Target, a periplasmic protein from Gammaproteobacteria: MNQSILFPELEQWQAPSSTITFPAMVNGFQVTCAIRQADLQVLAARVGAEEGHQAPLTLFQALRWQLEEYAEREIIDDAYDDQGWVWISACER

Starting antibody Fv: VH: QVQLVQSGAEVKKPGASVKVSCKASGYRFLLYFIHWVRQAPGQGLEWIGEFLTLFKYTNYNEKFKSKATMTVDTSTNTAYMELSSLRSEDTAVYYCASEIVLPSDPPNHYWGQGTLVTVSS VL: DIQMTQSPSSLSASVGDRVTITCSASSSVNYLYWYQQKPGKAPKLLIYDASNLQSGVPSRFSGSGSGTDYTFTISSLQPEDIATYYCQQLDTNSWTFGQGTKVEIK

Structure prediction before any mutation:
Amino acid sequence: MNQSILFPELEQWQAPSSTITFPAMVNGFQVTCAIRQADLQVLAARVGAEEGHQAPLTLFQALRWQLEEYAEREIIDDAYDDQGWVWISACER
Amino acid sequence: QVQLVQSGAEVKKPGASVKVSCKASGYRFLLYFIHWVRQAPGQGLEWIGEFLTLFKYTNYNEKFKSKATMTVDTSTNTAYMELSSLRSEDTAVYYCASEIVLPSDPPNHYWGQGTLVTVSS
Amino acid sequence: DIQMTQSPSSLSASVGDRVTITCSASSSVNYLYWYQQKPGKAPKLLIYDASNLQSGVPSRFSGSGSGTDYTFTISSLQPEDIATYYCQQLDTNSWTFGQGTKVEIK
């Protein structure tokens, strides 16, 4: 399957849910990708990317390419939630 | 549903190398650490190191840095550990184990069945 | 490196006895696991985060402790509990195991 998947640098902090959302453009349609701040912090700590307290968006930007690579794989595998969102989380299917 | 299946037993002479495989099924390999642990006959468990595929991150127990090399082939979902310059003291069962990098409850923590490596003249 | 010291190294008890194994860390740890290993088998996770039972583990197994001192208990030893038991810390990007406690039936 040949899909066009692009990630505009339009990530947003969602304070009510403590979540970072970032868009993917999949064959011209927008898909919302997301990671919870707590998960981002754990991932950053495990790979040595965390230096002091960083704003959630700064931490996301430090790991952007790996997070986008993961989200791209989820999109290719059609792993959307009930709202059509793609999550970076521990949930397995 | 998650399974880690390791390659079969090996018999090697001192000075040789061996490459042990650990094939994962039923999960997404990118956000898991693959750990390697050894157990010499009648002895306890020793951690060798960890590999996180998405970041190509490795962390070795200092004791094993010059002995072990960990790699992953994402196309086959298989982790490898190569042991070099084998000595009789390297005779052990070698286990792979997975650990999800993100929090889960209960933990996603699976072990392979083990691979016996015997080093003898 | 955090060192994990188990006590005792081995024990022998009767069916129905209460068995207690301790694990001491050289510095404070936050995440401690207990494993059961039977001969020829991979370790099996019994207790995670010091006190939580893994799915499918009988309730006679329990764990407690915090900081540097942890305890694993079998409330009523059964014949199938003959095994070696290990504690493990996972607070860092490394794993450290205790040396193991061999449990036998008299």

The site was mostly helical, taking in target A38 to V47 and L63 to E74, with a loop from I88 to E92 alongside. Nothing here was measured: all structures and outcomes were computed. Numbering runs sequentially along each chain, and binder residues are marked heavy or light. Each variant was built on the best design so far, the parent.

The first variant changed heavy R to M at position 28, F to Y at 33 and L to S at 102. Heavy R28 had formed a salt bridge with target E74, heavy F33 had lain against target R46, and heavy L102 against target D39, S89 and A90. What these mutations did, basically, was cut predicted binding sharply. No reliable pose emerged. Losing a charge pair and a nonpolar contact together may have been too much, but no single mutation could be blamed.

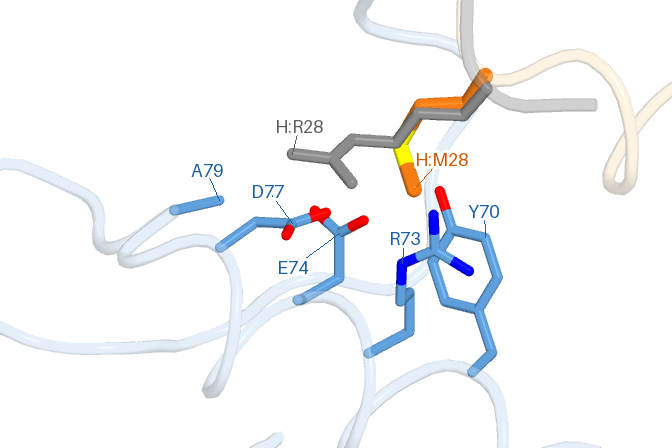
Heavy R to M at 28, overlaid on the parent's pose near target Y70, R73 and E74, with the old side chain gray, the new one orange and the target blue. In every panel, a dashed line is a polar contact in that particular model; the description keeps to bonds found in a majority of the models.

Next came heavy L to W at position 31, F to E at 33 and F to L at 55. The old residues had touched, respectively, target Y70, target R46, and a patch of target L43, V47, L63 and Q66. This variant lost much of its predicted affinity. Its placement was uncertain. Glutamate could in principle have paired with target R46, but any such benefit did not rescue the combination.

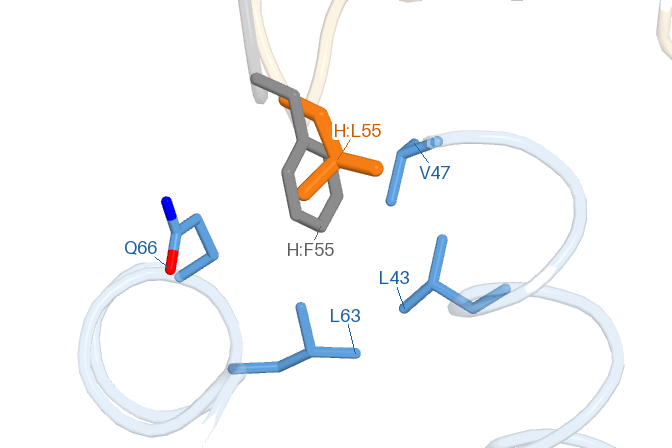
Heavy F to L at 55, overlaid on the parent's pose beside target L43, V47, L63 and Q66.

Looked at heavy R to Q at position 28, heavy F to L at 33 and light N to Q at 93, where the parent paired with target E74, packed against target R46 and hydrogen-bonded to R46, respectively. Predicted call: little change in binding. Heavy Q28 hydrogen-bonded to target E74 and touched Y70, while heavy L33 still met target R46. Light Q93 made no lasting contact, and heavy F55 let go of target L43. Apparently neither that salt bridge nor the light-chain hydrogen bonds were essential.

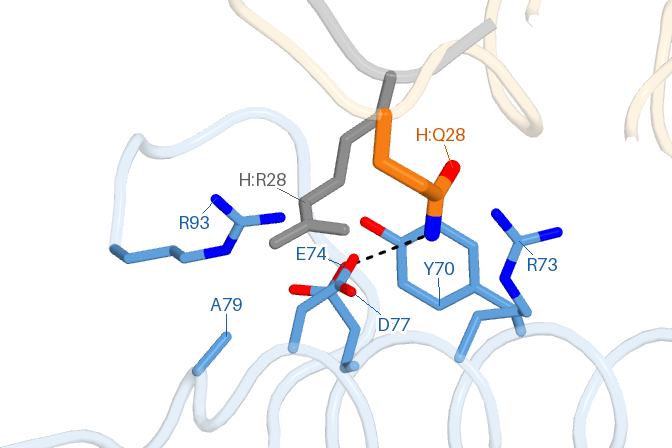
Heavy R to Q at 28, with target Y70, R73 and E74.

Heavy F to H at position 55 was paired with heavy L to Y at 102, altering the contacts with the target V47 patch and with target D39, S89 and A90. The predicted verdict was greatly reduced binding. No dependable pose was found. Histidine may have been too polar for the patch, or tyrosine too bulky for its place.

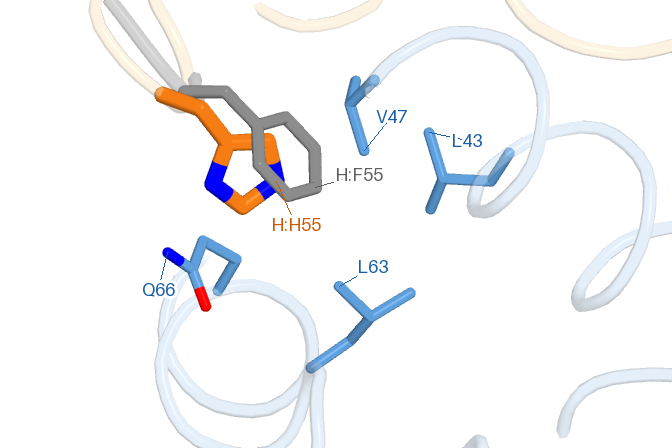
Heavy F to H at 55, overlaid on the parent's pose beside target L43, V47, L63 and Q66.

Light Y to S at position 31 replaced a residue with no stable target contact. Effect on affinity: essentially none expected. Serine also stayed clear of the target, suggesting the ring had contributed little.

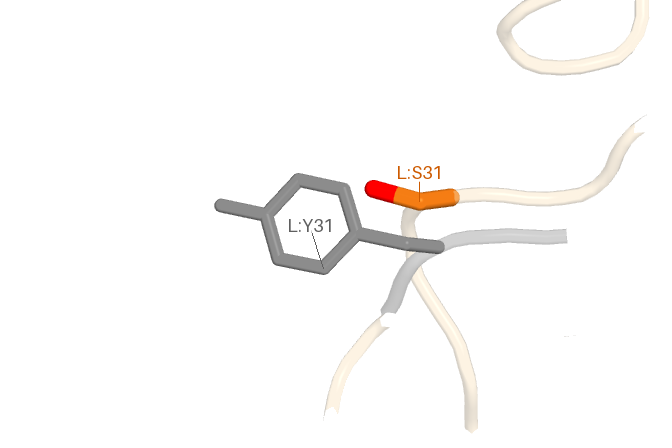
Light Y to S at 31, with no target residue near enough to draw.

The next variant combined heavy I to D at position 100, heavy V to L at 101 and light N to R at 30. Heavy I100 had touched target A90, heavy V101 target L43 and R46, and light N30 nothing consistently. Against the target, it was predicted to perform on par with the parent. The pose shifted: heavy L101 met target L43 and Y70, heavy L102 gained target I88, and heavy F55 lost target L63. Neither new charged residue engaged. Gains and losses perhaps cancelled.

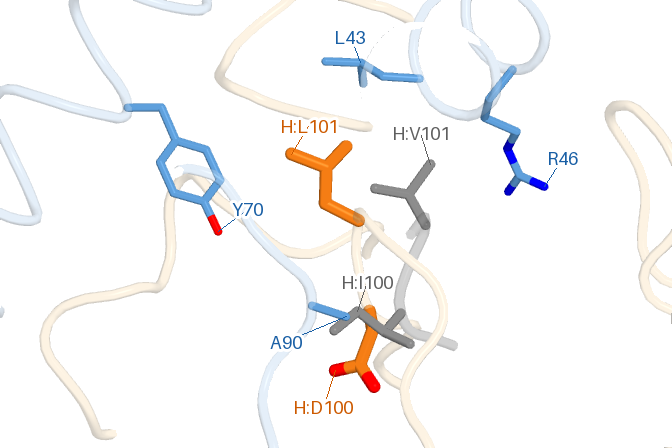
Heavy V to L at 101 and I to D at 100, with target L43, R46, Y70 and A90.

Heavy E to W at position 99 and light N to W at 93 both replaced partners of target R46, one a salt bridge and the other a hydrogen bonder. What the pair did, in the model, was weaken binding drastically. The binder had no trustworthy pose. Since the light N93 bonds had earlier seemed dispensable, the lost acid or crowding by the tryptophans was the likelier cause.

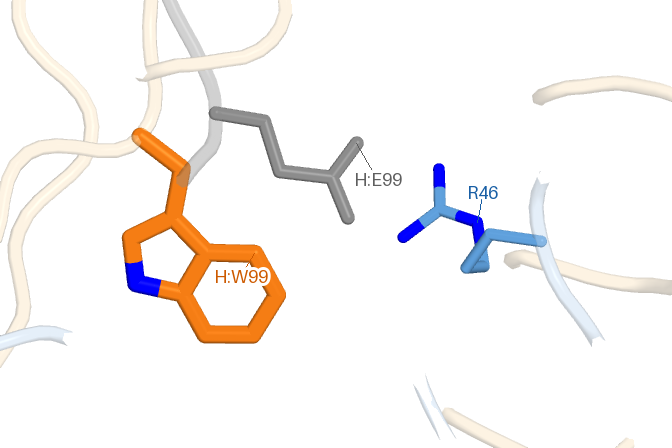
Heavy E to W at 99, overlaid on the parent's pose beside target R46.

Then came heavy F to L at position 55, L to A at 102 and P to Y at 103. These had covered the target V47 patch, target D39, S89 and A90, and target V42, respectively. The variant suffered a large predicted loss of affinity. Its pose could not be settled. Shrinking two hydrophobic side chains plausibly left gaps, though the tyrosine might also have interfered.

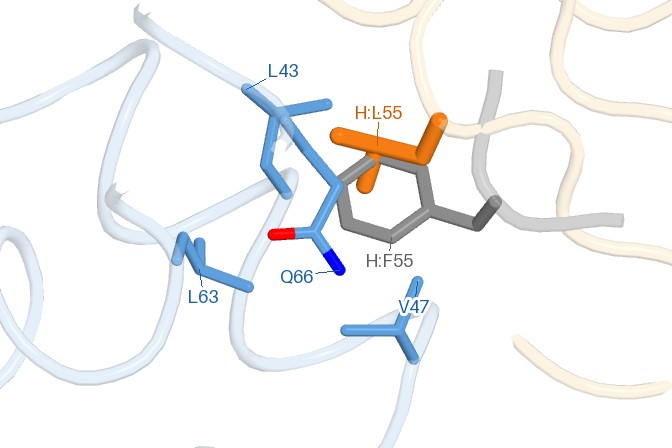
Heavy F to L at 55, with target L43, V47, L63 and Q66.

Looked at heavy R to G at position 28, the partner of target E74, on its own. Predicted call: binding about the same. Glycine only grazed target Y70. The salt bridge seemed to be worth little in this parent, as is common when water competes for exposed charges.

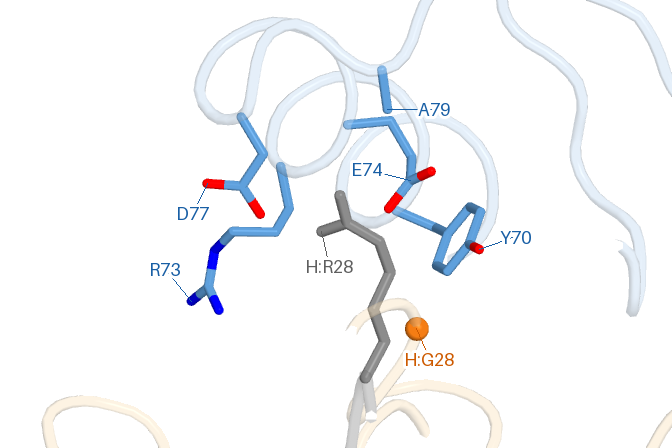
Heavy R to G at 28, with target Y70, R73 and E74.

Heavy Y to A at position 32 removed a ring that had no persistent target contact. The computed verdict was improved binding, and this variant became the parent. Alanine merely brushed target A90, but heavy R28 gained a backbone-to-backbone hydrogen bond with that residue, and heavy L31 reached target L43 and I88. Heavy I100 lost target A90, and heavy V101 lost target L43 and R46. Removing the bulk probably let CDR-H1 settle closer to the target loop.

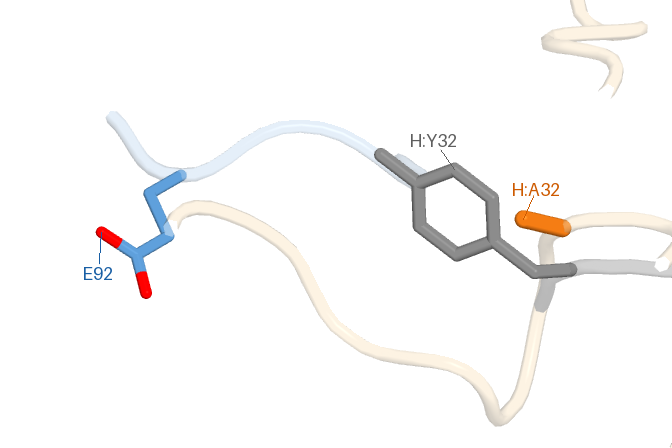
Heavy Y to A at 32, with target E92.

The following variant made heavy I to M at position 34, heavy P to L at 103 and light N to K at 30. Only heavy P103 had been in steady contact, with target A38, D39 and V42. Expected effect on affinity: beneficial, and all three were carried forward. Heavy L103 kept target V42 and made a backbone hydrogen bond to D39, while the other two stayed off the target. Heavy R28 gained target E92 but lost a salt bridge to D77, heavy I100 regained target A90, and heavy V101 met target V42. Unlike proline, leucine has a backbone NH to donate, which may have helped, though that mutation was never isolated.

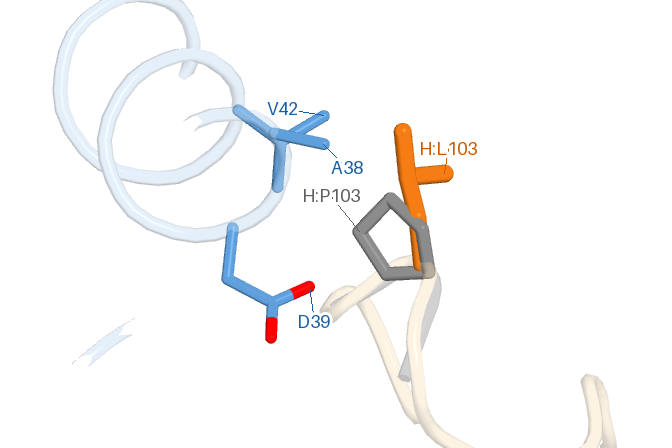
Heavy P to L at 103, with target A38, D39 and V42.

Heavy H to R at position 109 altered a CDR-H3 residue that did not regularly touch the target. The variant was predicted to perform far worse than the parent. Arginine made no lasting contact either, and heavy P106 slipped off target C91. That hardly explained so large a drop, though the loop's shape may have been disturbed.

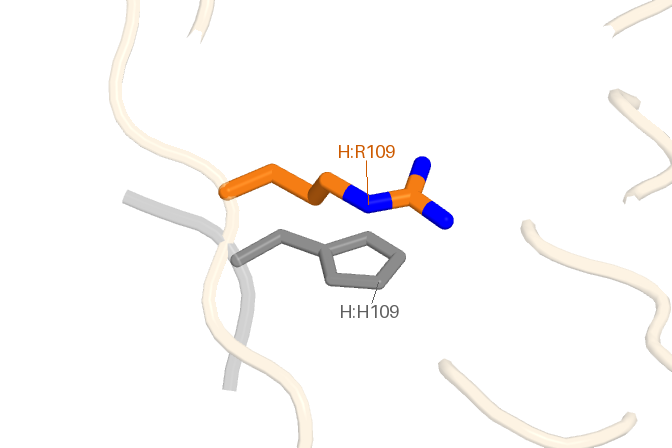
Heavy H to R at 109, with no target residue near enough to draw.

Its neighbor, also without a stable target contact, was tried as heavy N to K at position 108. What this did was reduce predicted binding. Lysine found no partner, and contacts fell away between heavy R28 and target E92, heavy I100 and target A90, and heavy L103 and target V42. The longer, charged side chain may have unsettled CDR-H3.

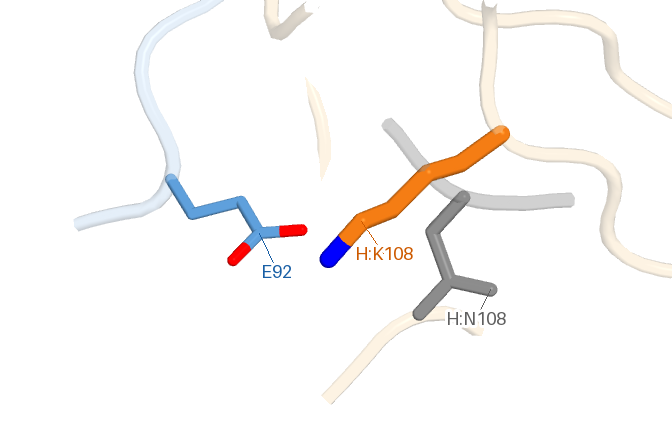
Heavy N to K at 108, with target E92.

Heavy T to P at position 53 came with light N to S at 52, and neither old residue had held onto the target. This variant gained predicted affinity and became the parent. The new residues also stayed out of contact, while heavy L102 picked up target I88. Proline might have stiffened CDR-H2 ahead of heavy L54 and F55, but the contacts did not show which mutation mattered.

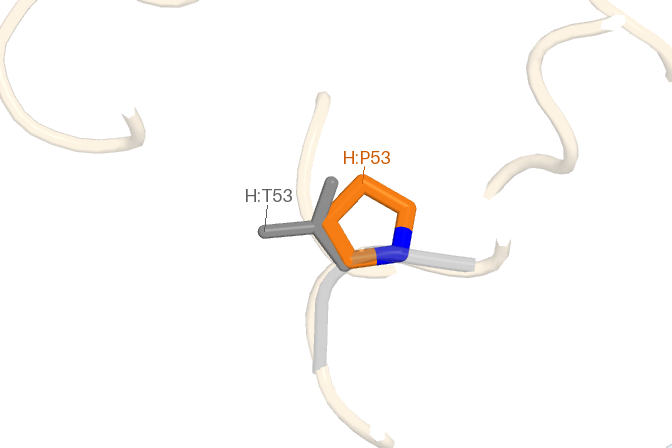
Heavy T to P at 53, with no target residue near enough to draw.

Looked at heavy Y to K at position 57, S to T at 104 and D to P at 105. Heavy Y57 had rested on target V47, and heavy S104 had hydrogen-bonded to target D39. Heavy D105 had lain along target S89, A90 and C91, hydrogen-bonding to S89 and to the backbone of the other two. Predicted call: much weaker binding. Heavy K57 scarcely reached target V47, heavy T104 only skimmed target D39 and C91, and heavy P105 kept just packing against target C91. Heavy L102 lost target I88 and heavy P106 lost target C91, although heavy R28 gained a hydrogen bond to target Y70. Stripping the hydrogen bonds from CDR-H3 was a likely cause, with the lost ring possibly contributing.

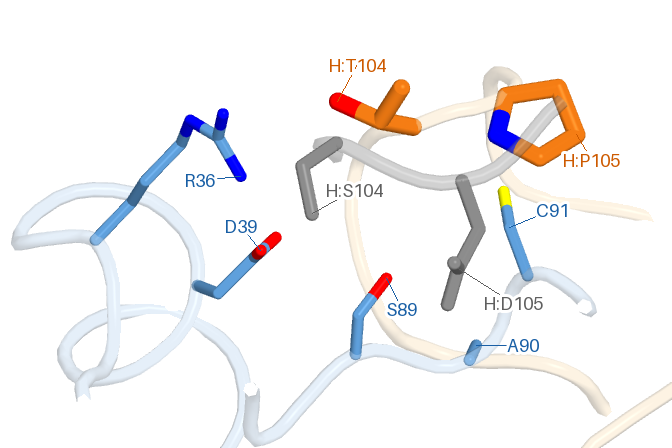
Heavy D to P at 105 and S to T at 104, with target R36, D39, S89, A90 and C91.

The best design overall carried heavy A32, M34, P53 and L103 with light K30 and S52. It was predicted to bind far better than the start, with a confidently modelled interface.

Final design: VH: QVQLVQSGAEVKKPGASVKVSCKASGYRFLLAFMHWVRQAPGQGLEWIGEFLPLFKYTNYNEKFKSKATMTVDTSTNTAYMELSSLRSEDTAVYYCASEIVLLSDPPNHYWGQGTLVTVSS VL: DIQMTQSPSSLSASVGDRVTITCSASSSVKYLYWYQQKPGKAPKLLIYDASSLQSGVPSRFSGSGSGTDYTFTISSLQPEDIATYYCQQLDTNSWTFGQGTKVEIK

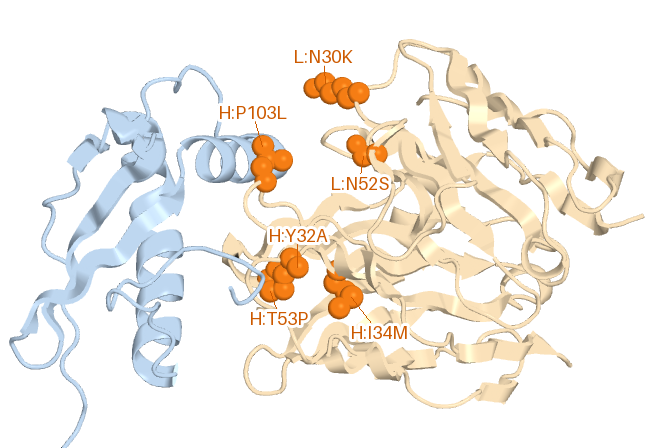
The final complex, with the target pale blue, the binder pale orange and side chains that differ from the start as orange spheres.

The predictions favored a heavy-chain interface with nonpolar cover on the target helices: heavy L30, L31 and L54 around target Y70, heavy F55 and Y57 on target V47, heavy L102 on target L43 and I88, and heavy L103 on target V42. Target R46 was met by the acids heavy E50 and E99 and by a hydrophobic residue at heavy 33, phenylalanine or leucine. Target D39 and the S89 to C91 loop suited small hydrogen-bonding residues, heavy S104 and D105, while a small residue at heavy 32 seemed to allow a closer fit. Heavy R28 ended up paired with target E74 and E92, though it had been replaceable in the starting design.

The predictions argued against lysine at heavy 108 and arginine at heavy 109. They also discouraged replacing heavy F55, L102 or E99, or the set of heavy Y57, S104 and D105, although those positions were only ever changed alongside others.